Designing a minibinder for a Paenibacillus carboxypeptidase-like regulatory domain-containing protein

Target sequence: MPISDLFKLQPSAPVTLDGHEEETVNLALQTSPSSSVGVVQGTVLLPNGNPVPFATVQLYTSQGVPSEHVNSNPQGLFVIPNVPVGSYLITASEPGYLTPLRIPLTVIQGRPTQLSITLQPDSTATTGAIFA

Starting binder sequence: SVIEYPLKYKVQDLEKTGDIIYIWMMDRKDFKKKYLFEYDFKKGKLTLIKSENAPVPENIKNTGLRVIN

In silico complex, binder last:
């Protein structure tokens, strides 16, 4: 594991720098921007508030590119850990239900981003599909 | 691959072991009725291997598989 993922160091440079100083050494000790992560968590529910187990929760970048996905557990809960800080879109899907419009959210460090996603029934659906 | 199944069943969990996917399902109208299916990639066929009271894993595992509409 690179040291750059663990800790953001204080500037190691002296008060003055010249062109012969080891800027490369300072960069090797700095943490990477990817060390700033947060958690996205919440529930997938029916309109009546009952949970939807094993729904696919899909996270997208703010540009709409698929990023991470997880499944809700038997209580409809989901957790997406280690999400880089930033702006995202999220939705959930389950065969037999309409996929809702993607929901904007912001991931921050230190506090989980919490939300509930409600799935509306699709009365026209007859078969489900598993992508393997 | 896409594995299709009738919506009489709702997927509760799945686990891939080699060329076989084990799929725990429940009756869509009665979540207490649980079933275990097997999909064998060599056969390309979804087979019911245990009905009612099939044991379900306690934790959801991230297998890279997803259920799609």
């Amino acid at each position: 594991m690179p040291i750059s993922d663990l800790f953001k160091l204080q500037p190691s440079a002296p008060v003055t720098l010249d062109g012969h100083e080891e800027e490369t050494v300072n960069l090797a000790l700095q943490t990477s921007p990817s060390s700033s992560v947060g958690v996205v968590q919440g529930t997938v529910l029916l309109p009546n508030g009952n949970p939807v187990p094993f729904a696919t929760v899909q996270l997208y970048t703010s540009q709409g590119v698929p990023s991470e996905h997880v499944n809700s557990n038997p209580q409809g809960l989901f957790v997406i850990p280690n999400v880089p800080v930033g702006s995202y879109l999220i939705t959930a899907s389950e065969p037999g239900y309409l996929t809702p419009l993607r929901i904007p959210l912001t991931v921050i460090q230190g506090r989980p981003t919490q939300l509930s996603i409600t799935l509306q029934p699709d009365s026209t659906a007859t078969t489900g599909a598993i992508f393997a | 691959s896409v594995i299709e199944y009738p919506l009489k069943y709702k997927v509760q969990d799945l686990e891939k072991t080699g060329d076989i996917i084990y799929i725990w399902m429940m009756d869509r109208k009665d979540f207490k009725k649980k079933y275990l299916f097997e999909y064998d990639f060599k056969k390309g066929k979804l087979t019911l291997i245990k009905s009612e009271n099939a044991p379900v894993p306690e934790n959801i595992k991230n297998t890279g598989l997803r259920v799609i509409n």

All structures and outcomes here are computed rather than measured, with each change judged by how a prediction model scores the interface.

Problem: What happens when the starting binder takes arginine in place of Ser1, isoleucine in place of Asp13 and threonine in place of Ile68?

Solution: The variant scores below the start, and the model cannot place it confidently on the target. Ser1, on the binder's first strand, originally forms a backbone hydrogen bond with target Ala132. Ile68 only grazes target Phe131, and Asp13 has no stable contact. Arginine could make the same backbone bond, so these contacts do not explain the loss.

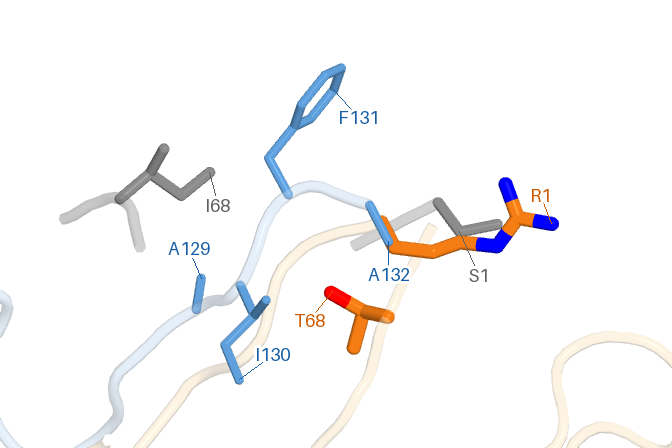
Arginine in place of Ser1 and threonine in place of Ile68 near target Ala129 to Ala132, with old side chains gray, new ones orange and target residues blue. The close-ups each come from a single predicted structure, whose polar contacts are dashed; the text follows the consensus of the predictions, so the two can differ.

Problem: How does the starting binder fare with glutamine in place of Leu7, phenylalanine in place of Ile60 and lysine in place of Ile68?

Solution: It is inferior by the score, with no reliable docked position. The binder's loop residue Leu7 normally rests against target Pro95 and Ala125 to Gly128, and its backbone bonds to that of Thr126. Polar glutamine may suit this patch less well. Ile60 and Ile68 offer little contact to lose, though their mutations could also contribute.

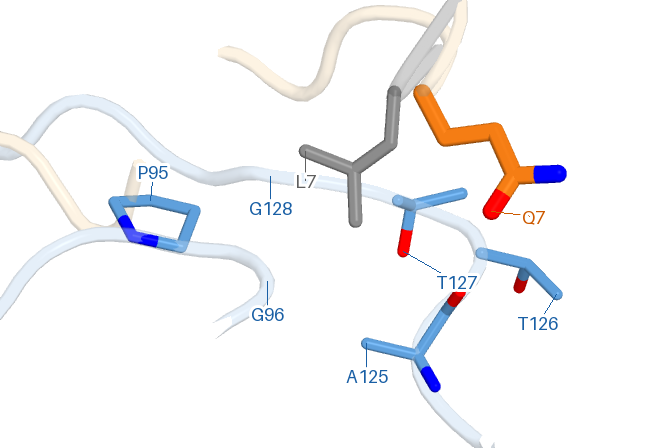
Glutamine in place of Leu7 beside target Pro95, Gly96 and Ala125 to Gly128.

Problem: What follows from glutamine in place of Asp13, valine in place of Ala54 and isoleucine in place of Leu65 in the binder?

Solution: The modelled interface deteriorates and its arrangement becomes uncertain. Of the three original residues, only Leu65 steadily touches the target, at Ala132. Isoleucine is similarly hydrophobic but branches nearer the backbone, so shape may matter in this loop.

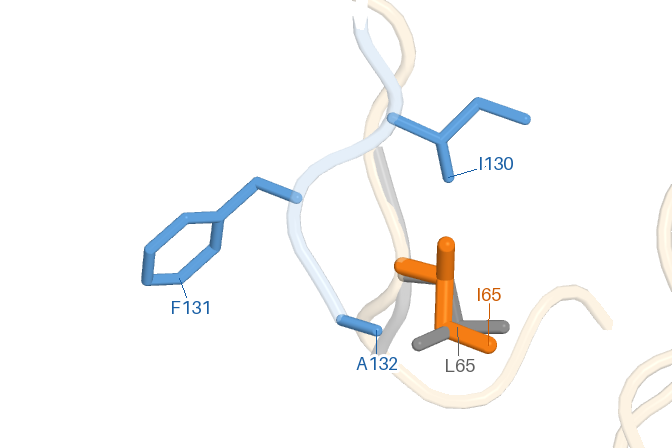
Isoleucine in place of Leu65 near target Ile130, Phe131 and Ala132.

Problem: What is the effect of giving the binder proline in place of Lys10, alanine in place of Leu14 and glutamate in place of Arg28?

Solution: The set is predicted to be strongly deleterious, leaving no dependable pose. In the start, Lys10 and Arg28 both form salt bridges with target Glu94, and they hydrogen-bond to the backbones of target Pro53 and Pro95, respectively. The mutations remove both positive charges and add a negative one that probably repels Glu94. Proline may also disturb the binder's second strand, while alanine offers target Ile130 less surface than Leu14 does.

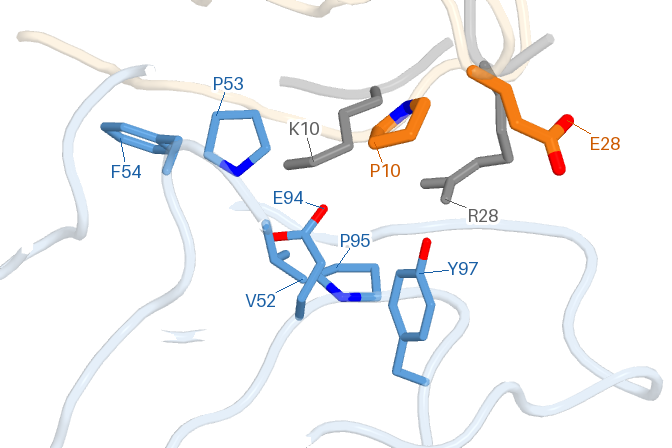
Proline in place of Lys10 and glutamate in place of Arg28 near target Pro53, Phe54, Glu94 and Pro95.

Problem: How does the binder score with glutamine in place of Leu7, histidine in place of Lys10 and serine in place of Phe31?

Solution: It falls far below the start, and its placement is unresolved. Histidine is shorter than lysine and mostly uncharged, making it an unlikely partner for target Glu94. Serine lacks the ring that Phe31 lays against target Pro53, and Leu7 again turns polar. Any of these could account for the drop.

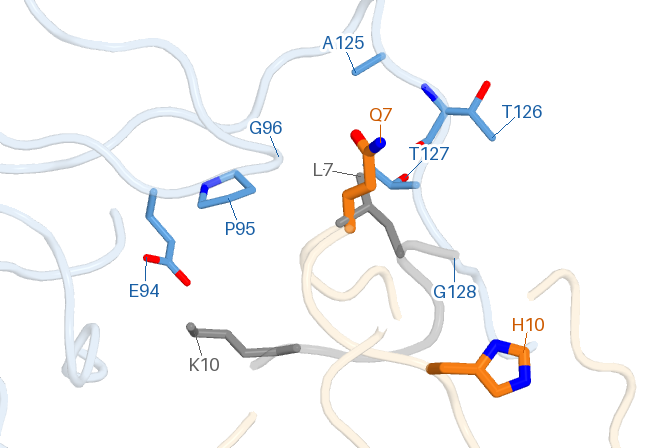
Glutamine in place of Leu7 and histidine in place of Lys10 near target Glu94, Pro95 and Ala125 to Gly128.

Problem: What do glutamate in place of Asp13, leucine in place of Phe31 and leucine in place of Phe41 do for the binder?

Solution: They make it inferior by the score, without a trustworthy pose. The two loop phenylalanines originally lean on target Pro53 and Ala132, respectively. Leucine keeps their hydrophobic character but may not replace their broad, flat surfaces. The starting binder remains the running best.

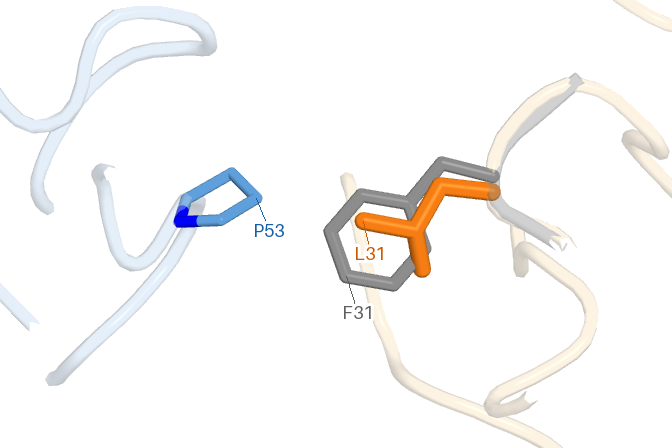
Leucine in place of Phe31 beside target Pro53.

Problem: What results when the binder has phenylalanine in place of Tyr5, leucine in place of Arg66 and glycine in place of Ile68?

Solution: The modelled interface improves, and all three mutations carry forward into a new running best. Phe5 keeps tyrosine's backbone bond to target Gly128 and its packing along Gly128 to Ile130. It also reaches target Pro95, a nonpolar neighbour that may suit a ring without a hydroxyl. Leu66 retains arginine's backbone bond and packing with target Phe131 and adds contact with target His69.

Gly68 gains a backbone bond to target Ala129, perhaps because a residue without a side chain lets the loop settle closer. Elsewhere, binder Ile3 now packs against target Ile130, and binder Asn69 bonds to the backbone of target Gly96. This step cannot show which mutation matters most.

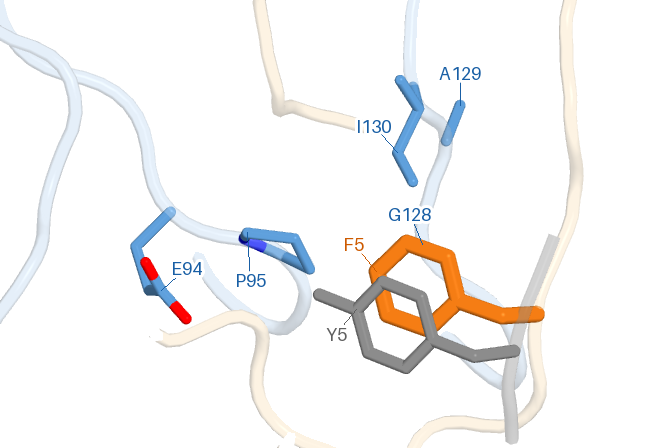
Phenylalanine in place of Tyr5 among target Glu94, Pro95 and Gly128 to Ile130.

Problem: How does the running best respond to aspartate in place of Asn62, proline in place of Leu65 and glutamate in place of Val67?

Solution: The variant is markedly inferior by the score and cannot be docked with confidence. In the running best, Val67 packs against target Pro95 and uses its backbone to bond with target Thr56 and Ser93. Glutamate would bring charge into that snug site, and proline could constrain the loop where Leu65 meets target Ala132. Asn62 merely brushes target Asn71.

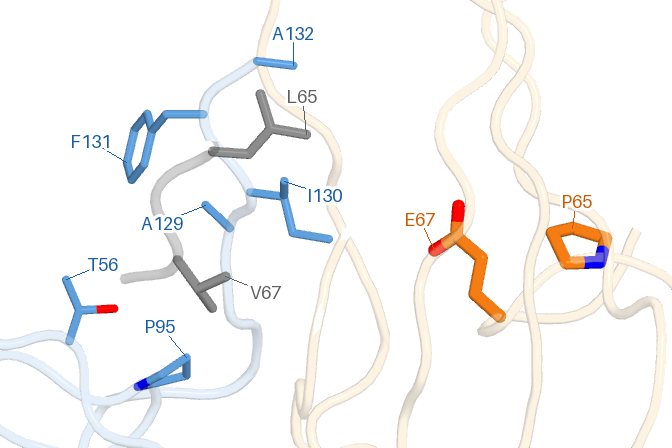
Glutamate in place of Val67 and proline in place of Leu65 near target Thr56, Pro95 and Ala129 to Ala132.

Problem: What changes when the binder carries methionine in place of Leu7, serine in place of Asn62 and methionine in place of Leu65?

Solution: The modelled interface deteriorates sharply, with no convincing pose. Leu7 in the running best fits against target Pro95, Gly96 and Ala125 to Thr127, while Leu65 touches Ala132. Methionine is also nonpolar but is unbranched and more flexible, so hydrophobicity alone may not be enough at these loop sites.

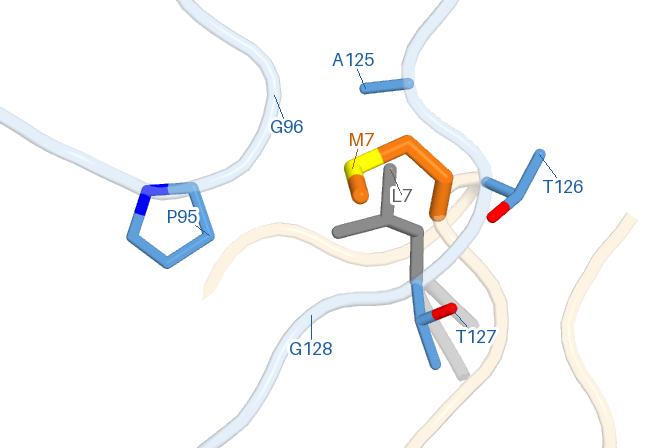
Methionine in place of Leu7 beside target Pro95, Gly96 and Ala125 to Gly128.

Problem: Where does the binder stand with alanine in place of Ile3, glutamine in place of Phe31 and asparagine in place of Val67?

Solution: It scores far below the running best, and the model finds no firm placement. The original residues cover target Ile130, Pro53 and Pro95, respectively. Shrinking the first and making the others polar probably erodes three hydrophobic contacts at once.

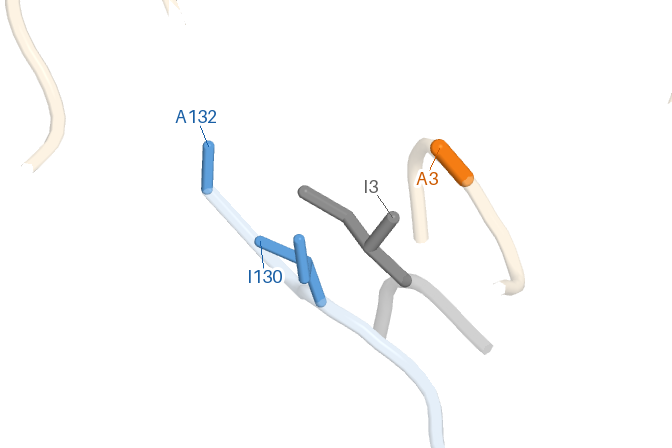
Alanine in place of Ile3 near target Ile130 and Ala132.

Problem: What comes of glutamate in place of Ile3, methionine in place of Glu4 and isoleucine in place of Val11 in the binder?

Solution: The combination is predicted to be highly deleterious, and the pose is uncertain. Ile3 meets target Ile130 through both backbone and side chain, so glutamate would set a charge against a nonpolar surface. That is a plausible cause, since Glu4 only skims target Thr127 and Gly128, and Val11 only skims Phe54 and Ile130.

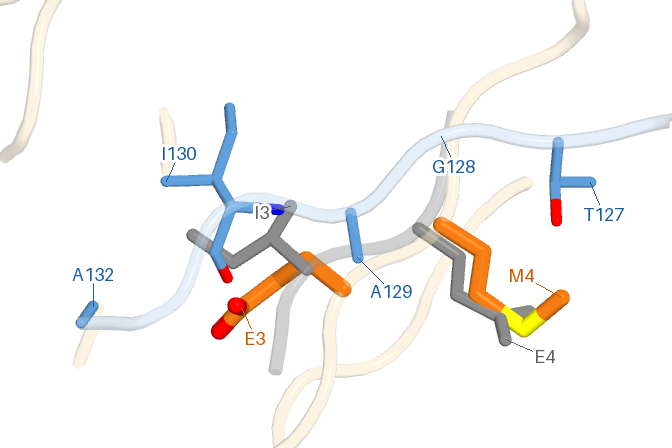
Glutamate in place of Ile3 and methionine in place of Glu4 along target Thr127 to Ile130 and Ala132.

Problem: How does the binder do with isoleucine in place of Val11, leucine in place of Phe31 and alanine in place of Leu65?

Solution: It is greatly inferior by the score and has no assured position. The smaller side chains at 31 and 65 may give up packing on target Pro53 and Ala132. Isoleucine adds bulk to the second strand near target Ile130, but its own effect cannot be separated.

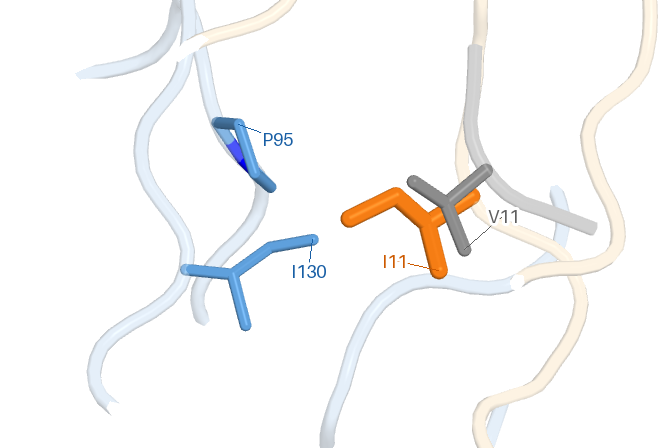
Isoleucine in place of Val11 near target Pro95 and Ile130.

Problem: What happens to the binder with leucine in place of Phe5, isoleucine in place of Val11 and glutamine in place of Leu66?

Solution: The modelled interface deteriorates badly, leaving the docking in doubt. Leucine may be too small to span target Pro95 and Gly128 to Ile130 as Phe5 does. Glutamine could lose Leu66's packing on target His69 and Phe131, although polarity alone is a weak explanation, because arginine also packs on Phe131 in the start.

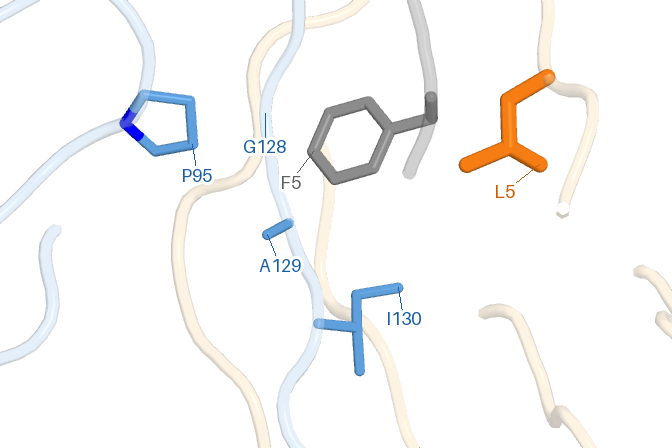
Leucine in place of Phe5 beside target Pro95 and Gly128 to Ile130.

Problem: What does the model make of a binder with leucine in place of Phe5, tyrosine in place of Leu7 and serine in place of Asn62?

Solution: It scores far below the running best, with no secure pose. Both Phe5 and Leu7 originally touch target Pro95, and the mutations in effect move an aromatic ring from position 5 to 7. Tyrosine may crowd the target's Ala125 and Thr126 loop while leucine underfills the neighbouring site.

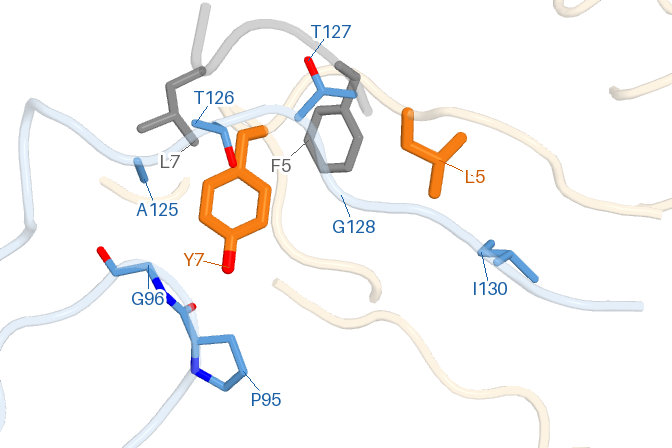
Tyrosine in place of Leu7 and leucine in place of Phe5 near target Pro95, Ala125 to Gly128 and Ile130.

Problem: How do leucine in place of Phe5, leucine in place of Arg28 and valine in place of Phe31 affect the binder?

Solution: Together they are predicted to be severely deleterious, and no clear pose emerges. Leucine cannot reproduce Arg28's salt bridge to target Glu94 or its hydrogen bond to the Pro95 backbone. The rings facing target Pro95 and Pro53 also disappear, so charge pairing and packing probably both suffer.

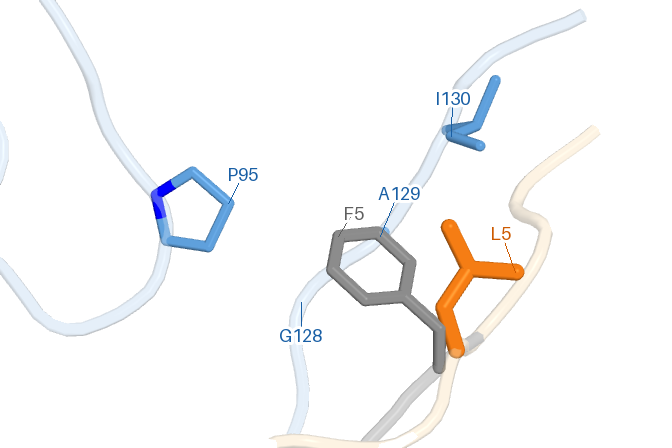
Leucine in place of Phe5 near target Pro95, Gly128, Ala129 and Ile130.

Problem: What is the outcome when the binder takes glutamine in place of Ile3, arginine in place of Leu14 and glutamine in place of Leu65?

Solution: The variant is far inferior by the score, with its placement unsettled. Ile3 and Leu14 normally flank target Ile130, and Leu65 rests on target Ala132. These nonpolar target side chains offer no hydrogen-bonding partners, so burying polar or charged groups against them is likely to be costly.

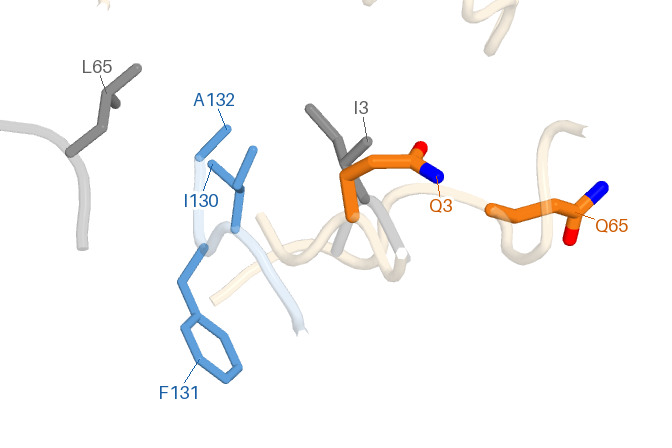
Glutamine in place of Ile3 and of Leu65 near target Ile130, Phe131 and Ala132.

Problem: What follows when the binder has phenylalanine in place of Gln12, isoleucine in place of Leu14 and phenylalanine in place of Leu65?

Solution: The variant is far superior by the score and becomes the running best. Phe12, on the second strand, packs against target Phe54 as glutamine does, but now pairs one aromatic ring with another. Ile14 preserves the hydrophobic contact with target Ile130.

Phe65 trades leucine's contact with target Ala132 for packing on Asn71 and bonds from its backbone to target Thr56 and Asn71. The larger ring may seat this loop differently, although no mutation in this step is tested alone.

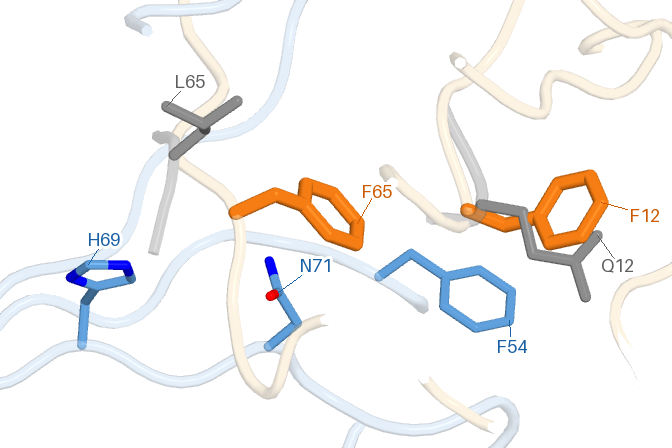
Phenylalanine in place of Leu65 and of Gln12 near target Phe54, His69 and Asn71.

This last variant is the overall best, scoring far above the start with a confidently predicted interface. It carries Phe5, Phe12, Ile14, Phe65, Leu66 and Gly68.

Final binder sequence: SVIEFPLKYKVFDIEKTGDIIYIWMMDRKDFKKKYLFEYDFKKGKLTLIKSENAPVPENIKNTGFLVGN

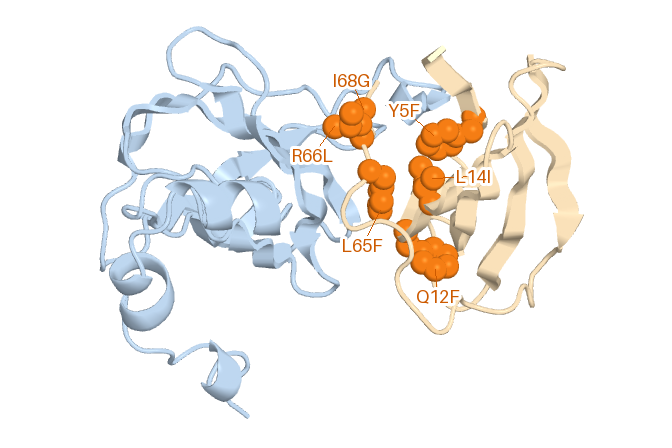
The final complex, with the target pale blue, the binder pale orange and side chains that differ from the start shown as orange spheres.

The predictions favor a binder that holds the target's terminal stretch from both sides through backbone hydrogen bonds. Binder positions 1, 3, 5 and 7 pair with target Ala132, Ile130, Gly128 and Thr126, while Leu66 and Gly68 pair with Phe131 and Ala129. The backbones of binder Phe65 and Val67 also bond to target Thr56.

Around that framework, the model favors aliphatic side chains at binder positions 3, 11, 14 and 23 to surround target Ile130, and Phe5, Leu7 and Val67 to cover target Pro95. It favors phenylalanines at 12, 31, 41 and 65 against target Phe54, Pro53, Ala132 and Asn71, respectively, and positive charges at 10 and 28 facing target Glu94.

The predictions disfavor polar or charged replacements at the hydrophobic sites, smaller substitutes for the aromatic rings, proline at 10 or 65, and loss of the charges beside Glu94. Because every step combines mutations, each single-position preference remains an inference.